Nanobody variants against a bacterial DUF4325 protein

The target was a bacterial protein containing a DUF4325 domain, and the sequence used may represent just one domain of it.

Target sequence: MIVVDKKKYKMAINETAKEVHVQVHGLIREEDAEGYMKDLQDTINKVSRREYTLVVDSTHQTPVPSKVLPQLEGAMQFYTTLGFKDILVVKPSSKIAQVQIRNVLERIVFTGKLVDKIPHSM

Its site was mostly helical, with a few adjoining loops, and the binder was a nanobody (VHH).

Starting nanobody: EVQLVESGGGLVQPGGSLTLSCAASGFTISSAQLAWYRQAPGKKRELVAGIEPDGITNYMDSVKGRFTISRDNAKNSVYLQMNSLRAEDTAVYYCAAFDFDGALKLYWGQGTLVTVSS

Modelled complex:
């Protein structure tokens, strides 16, 4: 069930699979961050997080400038603090973005998995 | 110039208690996600506890019921109350902050050593 559907991001809850899906359509800029965080908090507060997997759907993530990589690291590290049972990060279709995501996950404290595709549809 | 400065580490006996503090400067923590991490000798750094801007907390299983994370926005500080300490809690403890006002920037403290030994 789609809970948030905005130009820059989408959030959905799959109750059967016990998954929260977050799909970002590019970089969340400073002007978008407050709204994104409110929507995310509202979404994840609807579920018992310790029973749910967070699926970070990076499929449409485009490559970012190297000066922005710390922000991507911060975002990925932030997801690990939310108390979900597991975290899955979906590989971007862009090869350059895929390398960036892999390098980011290697630099942070990450206990999830990088996967080829979303495990279940939104 | 954002800084996170941990304090309160030291040597404590098993079963003892210790309070860690982390004072932030250069930004206001009120909208930040805050966390404590630890790194034991020879091990990877791991999340211990997190606290959201609205006060929701989460803990790793091995510390749940013994440790309490809290925030004091007026003092721009985050705390970790550690009770019933065990030898396996020995580690360098790090404060971390995620700044929501700026595209999720991650800040780390320098760490404070906690040693639990008889």

Residues are numbered sequentially along each chain, not by an antibody scheme. Every structure and binding outcome here was computed, not measured in an experiment.

In the starting model, the binder's CDR3 laid Phe98 against target Gln77, Phe78 and Thr81, Phe100 against target Met37 and Phe78, and Leu106 against target Gln77. Gln33 in CDR1 and Asn58 in CDR2 both hydrogen-bonded to target Thr81, while Glu52 in CDR2 formed a salt bridge with target Arg49. The framework took part too, with Tyr37 and Arg45 resting on target Val109 and Leu47 on target Thr81. Each candidate was made from the running best and compared with it.

The first candidate, I56T/G102D, was predicted to bind better and became the running best. In CDR2, Ile56 had grazed target Asn45 and Arg49, and the smaller threonine grazed only Arg49. In CDR3, Asp102 placed a negative charge near target Glu30, which the glycine had only brushed. Like charges normally repel, so these contacts did not explain the gain, and this comparison alone could credit neither edit.

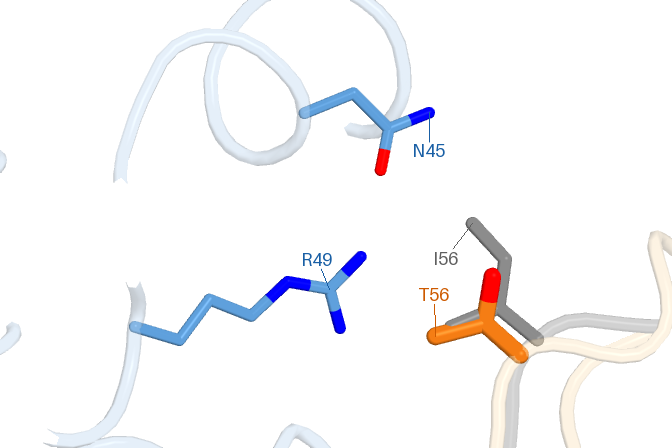
The I56T edit near target Asn45 and Arg49, with the old side chain in gray, the new one in orange and target residues in blue. The close-ups each come from a single predicted structure, whose polar contacts are dashed; only those that persist from model to model count as bonds in the text.

The reversal T56I was predicted to be neutral, and the running best kept its threonine. Isoleucine merely recovered its faint contact with target Asn45. Since position 56 made little difference by itself, the earlier gain probably came from G102D.

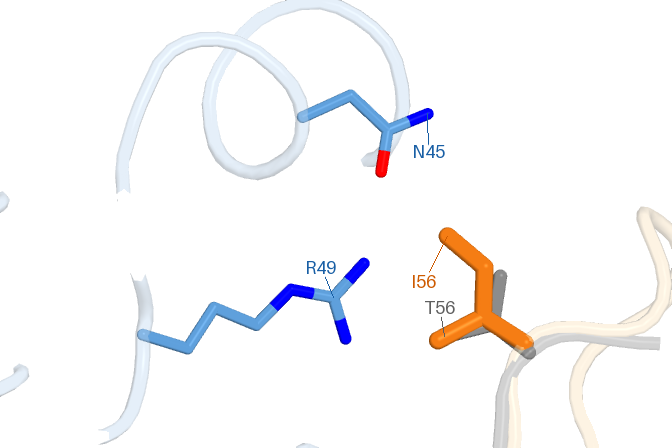
The T56I edit beside target Asn45 and Arg49.

With N58G/A103G, predicted binding was far weaker. Binder Asn58 had hydrogen-bonded to the backbone of target Thr81 and lain against Gly83, while Ala103 in CDR3 had touched target Gln71. The candidate could not be placed reliably on the target. Glycines remove side chains and loosen the backbone, so either edit might have been responsible.

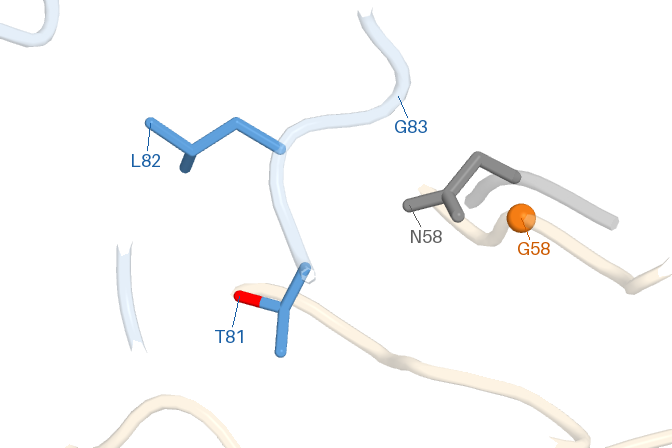
The N58G edit with target Thr81, Leu82 and Gly83.

A35R/L106M underperformed in silico by a wide margin. Ala35 in CDR1 had just reached target Thr81, and binder Leu106 had rested on target Gln77. No trustworthy complex emerged after the edits. A long, charged arginine may not have fitted where alanine sat, although its effect was not separated from that of the methionine.

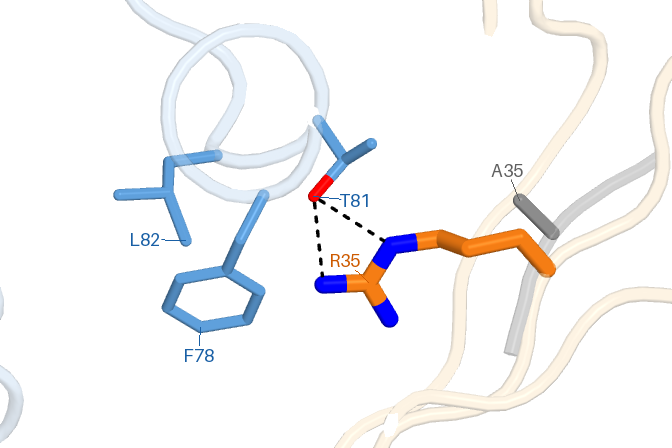
The A35R edit near target Phe78, Thr81 and Leu82.

For L104F, the predicted effect was positive, and the edit was carried forward. Leu104 in CDR3 had contacted target Ala75 and Phe78. Phenylalanine kept both contacts and also reached target Tyr36 and Met37, spanning two helical stretches of the site. The larger aromatic ring probably filled this hydrophobic patch more completely.

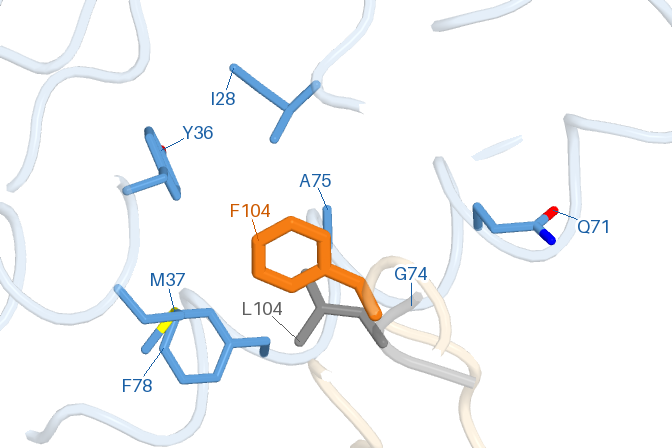
The L104F edit among target Tyr36, Met37, Ala75 and Phe78.

F98H was predicted to bind far worse. Phe98 in CDR3 had covered target Gln77, Phe78 and Thr81. Histidine gave up Thr81 but touched target Gly74 and hydrogen-bonded to its backbone, and binder Gln33 gained a bond to the backbone of target Thr81. The new hydrogen bonds apparently could not make up for exchanging a hydrophobic ring for a smaller, more polar one.

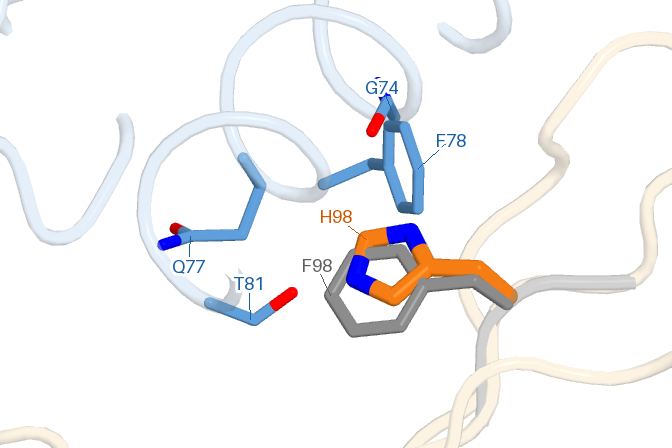
The F98H edit with target Gly74, Gln77, Phe78 and Thr81.

In CDR2, N58P was predicted to be strongly deleterious. Proline lay against target Leu82 and Gly83, and binder Asp54 gained a hydrogen bond to target Asn45, but the bond from position 58 to the backbone of target Thr81 disappeared. Proline has no hydrogen-bond donor and restricts the backbone, and either property could have contributed.

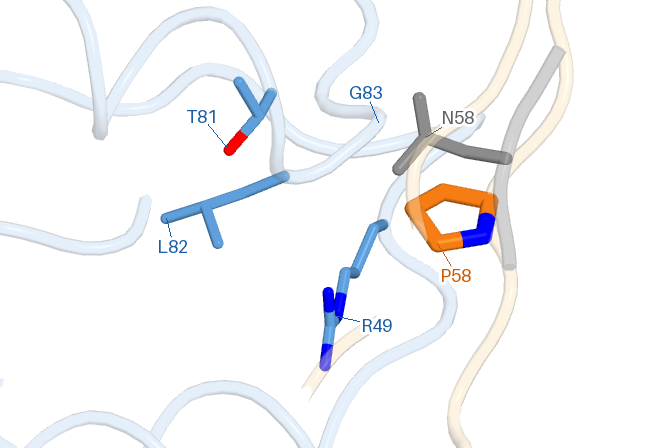
The N58P edit beside target Thr81, Leu82 and Gly83.

The pair P53S/F104L had a large negative predicted effect. Position 53 in CDR2 only skimmed target Gln41, whether as proline or serine. Binder Leu104 still met target Met37, Ala75 and Phe78 but fell short of Tyr36. That agreed with the earlier preference for phenylalanine, though losing the rigidity of Pro53 may have added to the cost.

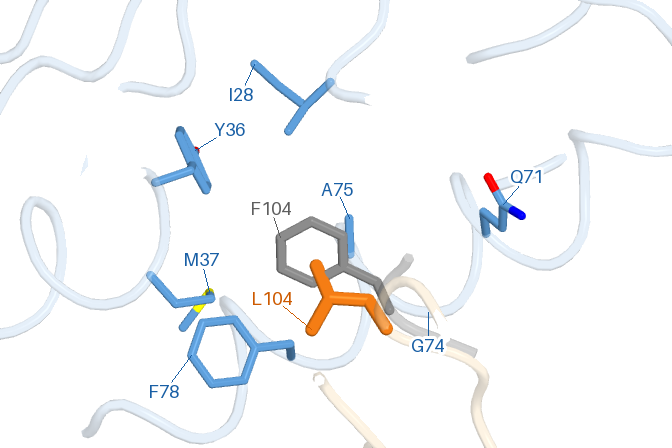
The F104L edit among target Tyr36, Met37, Ala75 and Phe78.

Predicted binding was much weaker for N58Y. The model offered no dependable placement for this candidate, so the tyrosine's contacts were unknown. Its bulky ring was plausibly unable to reproduce the close approach of binder Asn58 to target Gly83 and the Thr81 backbone.

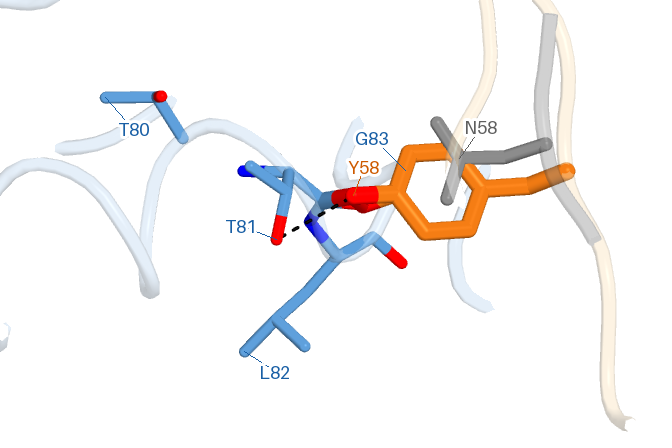
The N58Y edit near target Thr80, Thr81, Leu82 and Gly83.

D102H left predicted binding about the same and was not retained. Histidine at this CDR3 position lightly touched target Glu30 and removed the pairing of like charges. Since that brought no benefit, charge did not appear to be what mattered at position 102.

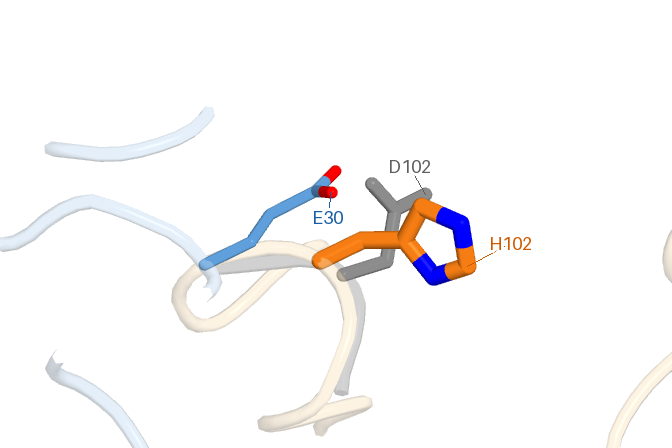
The D102H edit next to target Glu30.

The neighboring edit A103V was predicted to be neutral, so alanine stayed. Binder Ala103 had contacted target Gln71, and valine extended this to Arg29 and Glu30, while binder Asp54 picked up a hydrogen bond to target Asn45. Extra nonpolar surface against charged residues may have offered little, a reminder that more contact need not improve a design.

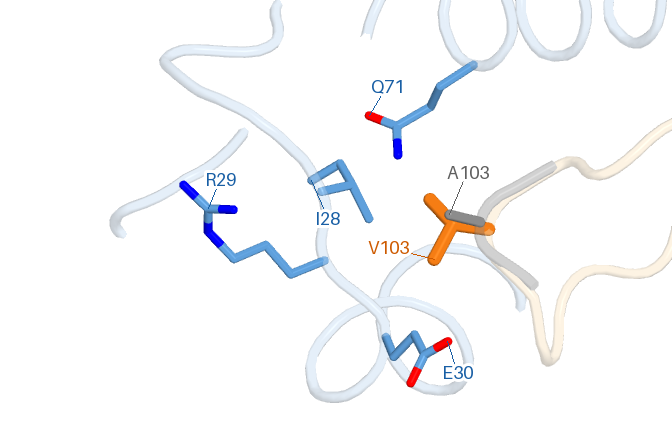
The A103V edit with target Arg29, Glu30 and Gln71.

E52L/L106R performed about as well as the running best in silico and was set aside. Binder position 52 traded its salt bridge with target Arg49 for contact with Gln41. Binder Arg106 stayed against target Gln77, hydrogen-bonded to it and formed a salt bridge with target Glu73. Elsewhere, binder Gln33 and Asp54 gained hydrogen bonds, while Phe104 lost touch with target Met37. Gains and losses may have cancelled, or both edits may have mattered little.

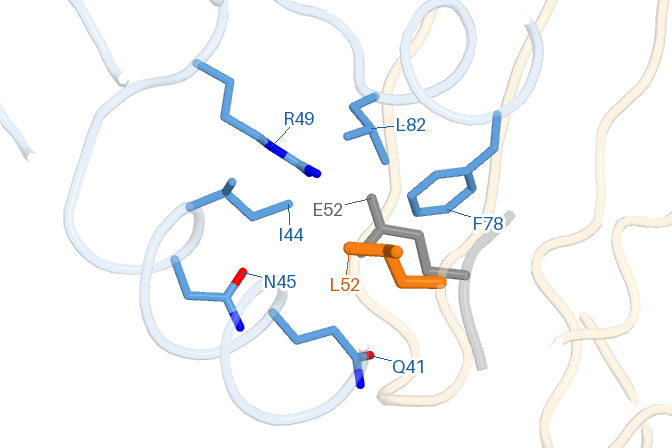
The E52L edit near target Gln41, Asn45, Arg49 and Leu82.

D99R outperformed the running best in silico by a large margin and took its place. Neither aspartate nor arginine at this CDR3 position made a lasting contact with the target. However, binder Phe104 now reached target Ala33, and binder Lys105 settled against target Pro70. The effect was presumably indirect, perhaps through the shape or overall charge of the loop, but the contacts did not establish a mechanism.

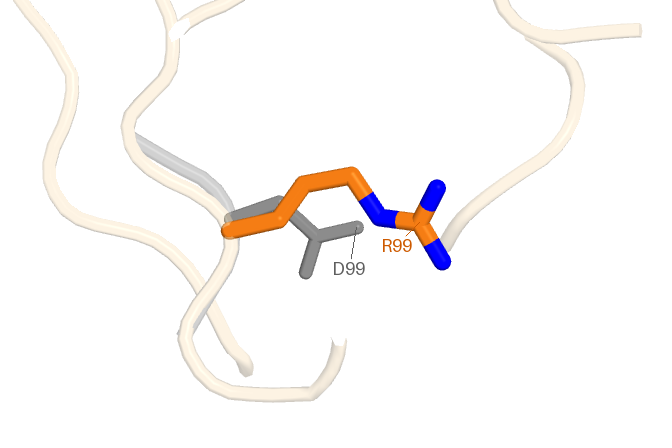
The D99R edit, with no target residue close enough to be drawn.

The predicted effect of F98L was strongly negative. In the running best, binder Phe98 lay across target Gly74, Gln77, Phe78 and Thr81, whereas leucine reached only Gly74 and Phe78. Binder Phe104 also lost target Ala33 and Phe78 while gaining Ile28, and binder Lys105 left target Pro70. Hydrophobicity alone thus seemed insufficient, and the broad ring may have helped seat the rest of CDR3.

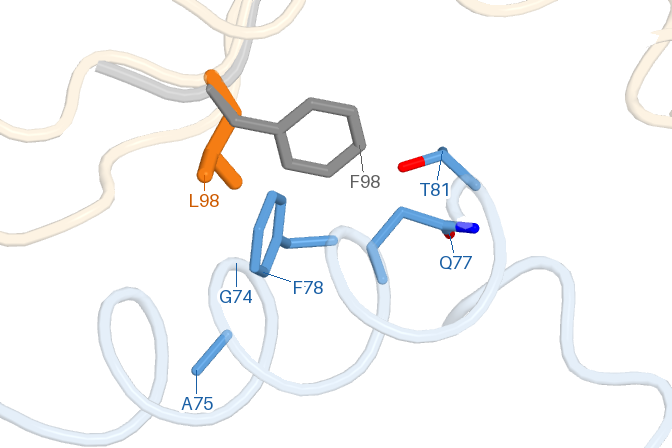
The F98L edit against target Gly74, Gln77, Phe78 and Thr81.

The candidate carrying S31N/F100K was predicted to bind much worse. Ser31 in CDR1 had hydrogen-bonded to target Glu34, but asparagine found no stable partner. Binder Lys100 kept the contact with target Met37 and added one with Glu34, without a salt bridge. Binder Phe104 and Lys105 lost target Ala33 and Pro70, respectively. The missing hydrogen bond, a charge placed beside nonpolar methionine, or both could have been responsible.

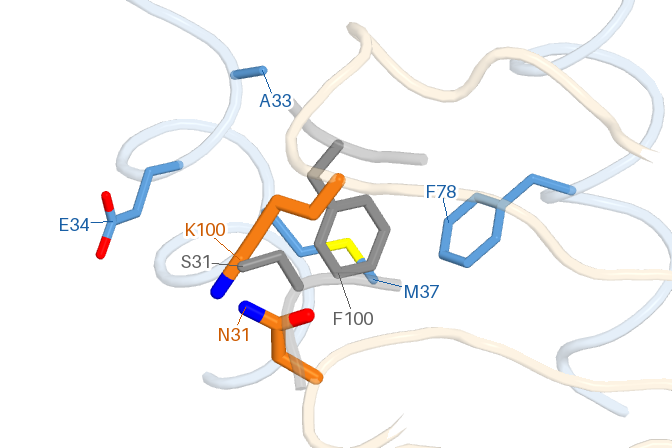
The S31N/F100K edits with target Ala33, Glu34, Met37 and Phe78.

With N58T, predicted binding was essentially unchanged, and asparagine remained. By this stage binder Asn58 hydrogen-bonded to the backbones of both target Thr81 and Leu82. Threonine lost the Leu82 bond but preserved the Thr81 bond and the contact with Gly83. Set beside the glycine, proline and tyrosine candidates, this suggested that the position suited a compact hydrogen-bond donor.

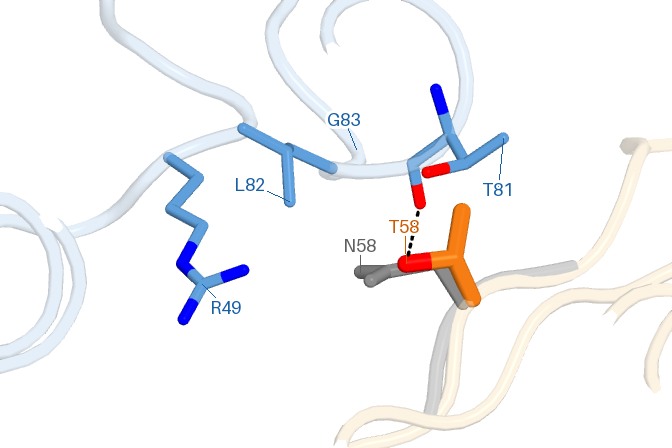
The N58T edit beside target Thr81, Leu82 and Gly83.

The reversal D102G was predicted to be highly deleterious. Glycine removed the like charge near target Glu30 and made only glancing contacts with Ile28, Arg29, Glu30 and Gln71. Although binder Gln33 and Phe100 gained contacts, Asn58 lost its bond to target Leu82, Phe98 lost target Gly74, and Phe104 lost target Ala33. Because histidine had earlier served as well as aspartate, a reasonable inference was that glycine left CDR3 too flexible.

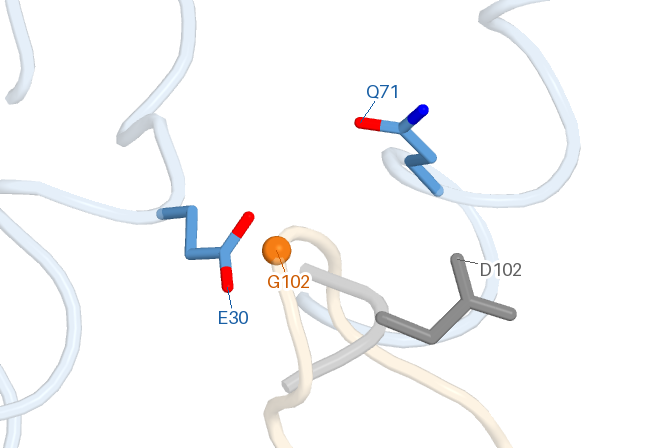
The D102G edit near target Glu30 and Gln71.

F104I underperformed heavily in silico. Binder Phe104 had touched target Ala33, Tyr36, Ala75 and Phe78. Isoleucine kept the latter two and added Gly74, but no longer reached the helix bearing Ala33 and Tyr36. Binder Phe98 also lost target Gly74, and binder Lys105 lost target Pro70. Like leucine, isoleucine seemed too short to fill the patch.

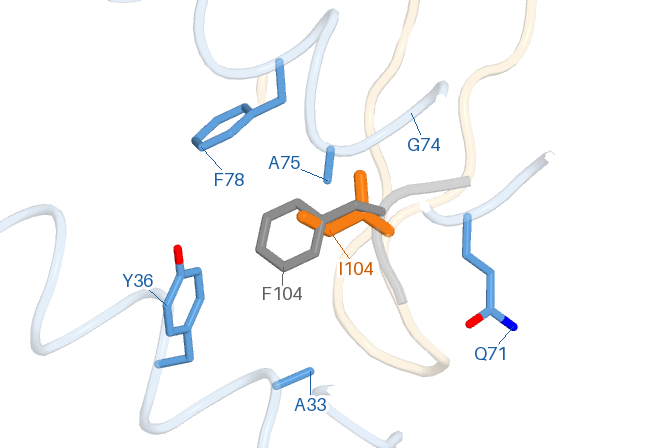
The F104I edit among target Ala33, Tyr36, Ala75 and Phe78.

For F98R, predicted binding was far weaker. No reliable arrangement of the complex was found, so the arginine's contacts could not be assigned. A flexible, charged side chain was probably a poor substitute for the binder ring that had covered target Gly74, Gln77, Phe78 and Thr81.

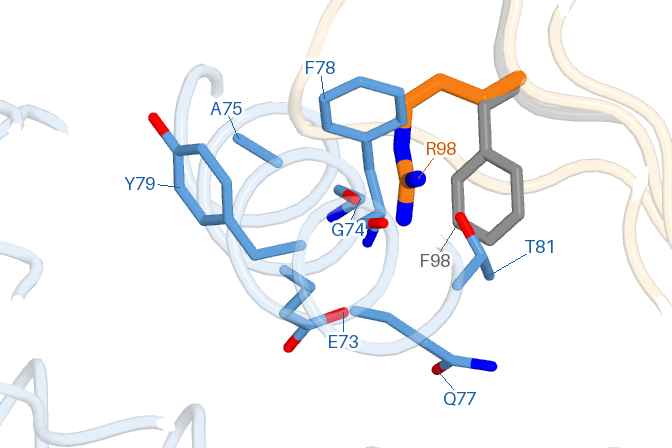
The F98R edit laid onto the earlier design's pose, near target Gly74, Gln77, Phe78 and Thr81.

The best design overall was the D99R candidate, which carried I56T/D99R/G102D/L104F relative to the start. It was predicted to bind far better than the starting nanobody, and its interface was modelled with confidence.

Final nanobody: EVQLVESGGGLVQPGGSLTLSCAASGFTISSAQLAWYRQAPGKKRELVAGIEPDGTTNYMDSVKGRFTISRDNAKNSVYLQMNSLRAEDTAVYYCAAFRFDDAFKLYWGQGTLVTVSS

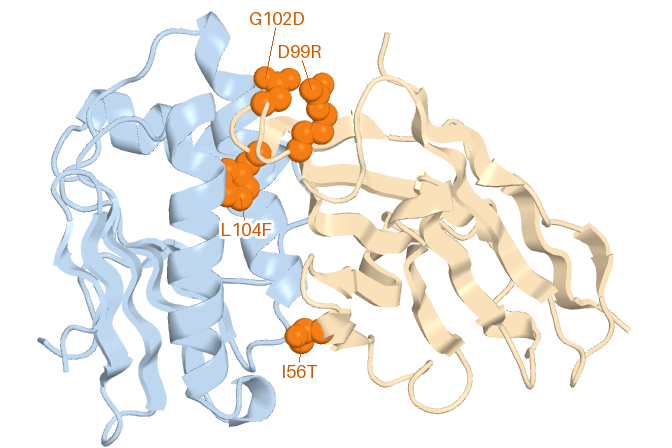
The whole final complex, with the target in pale blue, the binder in pale orange and the side chains changed by I56T/D99R/G102D/L104F as orange spheres.

Taken together, the predictions favored a binder with two phenylalanines in CDR3 around target Phe78. Phe98 lay along the target helix from Gly74 to Thr81, and histidine, leucine and arginine all fell far short there. Phe104 bridged across to target Ala33 and Tyr36 and was preferred over leucine and isoleucine. At binder position 58, the predictions favored a small polar side chain, asparagine or threonine, able to hydrogen-bond to the backbone of target Thr81.

They also favored arginine over aspartate at binder position 99, and aspartate or histidine over glycine at 102, although neither position packed firmly against the target. Binder positions 56 and 103 tolerated the modest changes tried singly, and 52 and 106 tolerated a joint exchange. The pairs N58G/A103G, A35R/L106M, P53S/F104L and S31N/F100K were disfavored, without a clear division of blame. By these predictions, the clearest things to avoid were replacing either key phenylalanine, putting proline or tyrosine at position 58, and leaving glycine at position 102.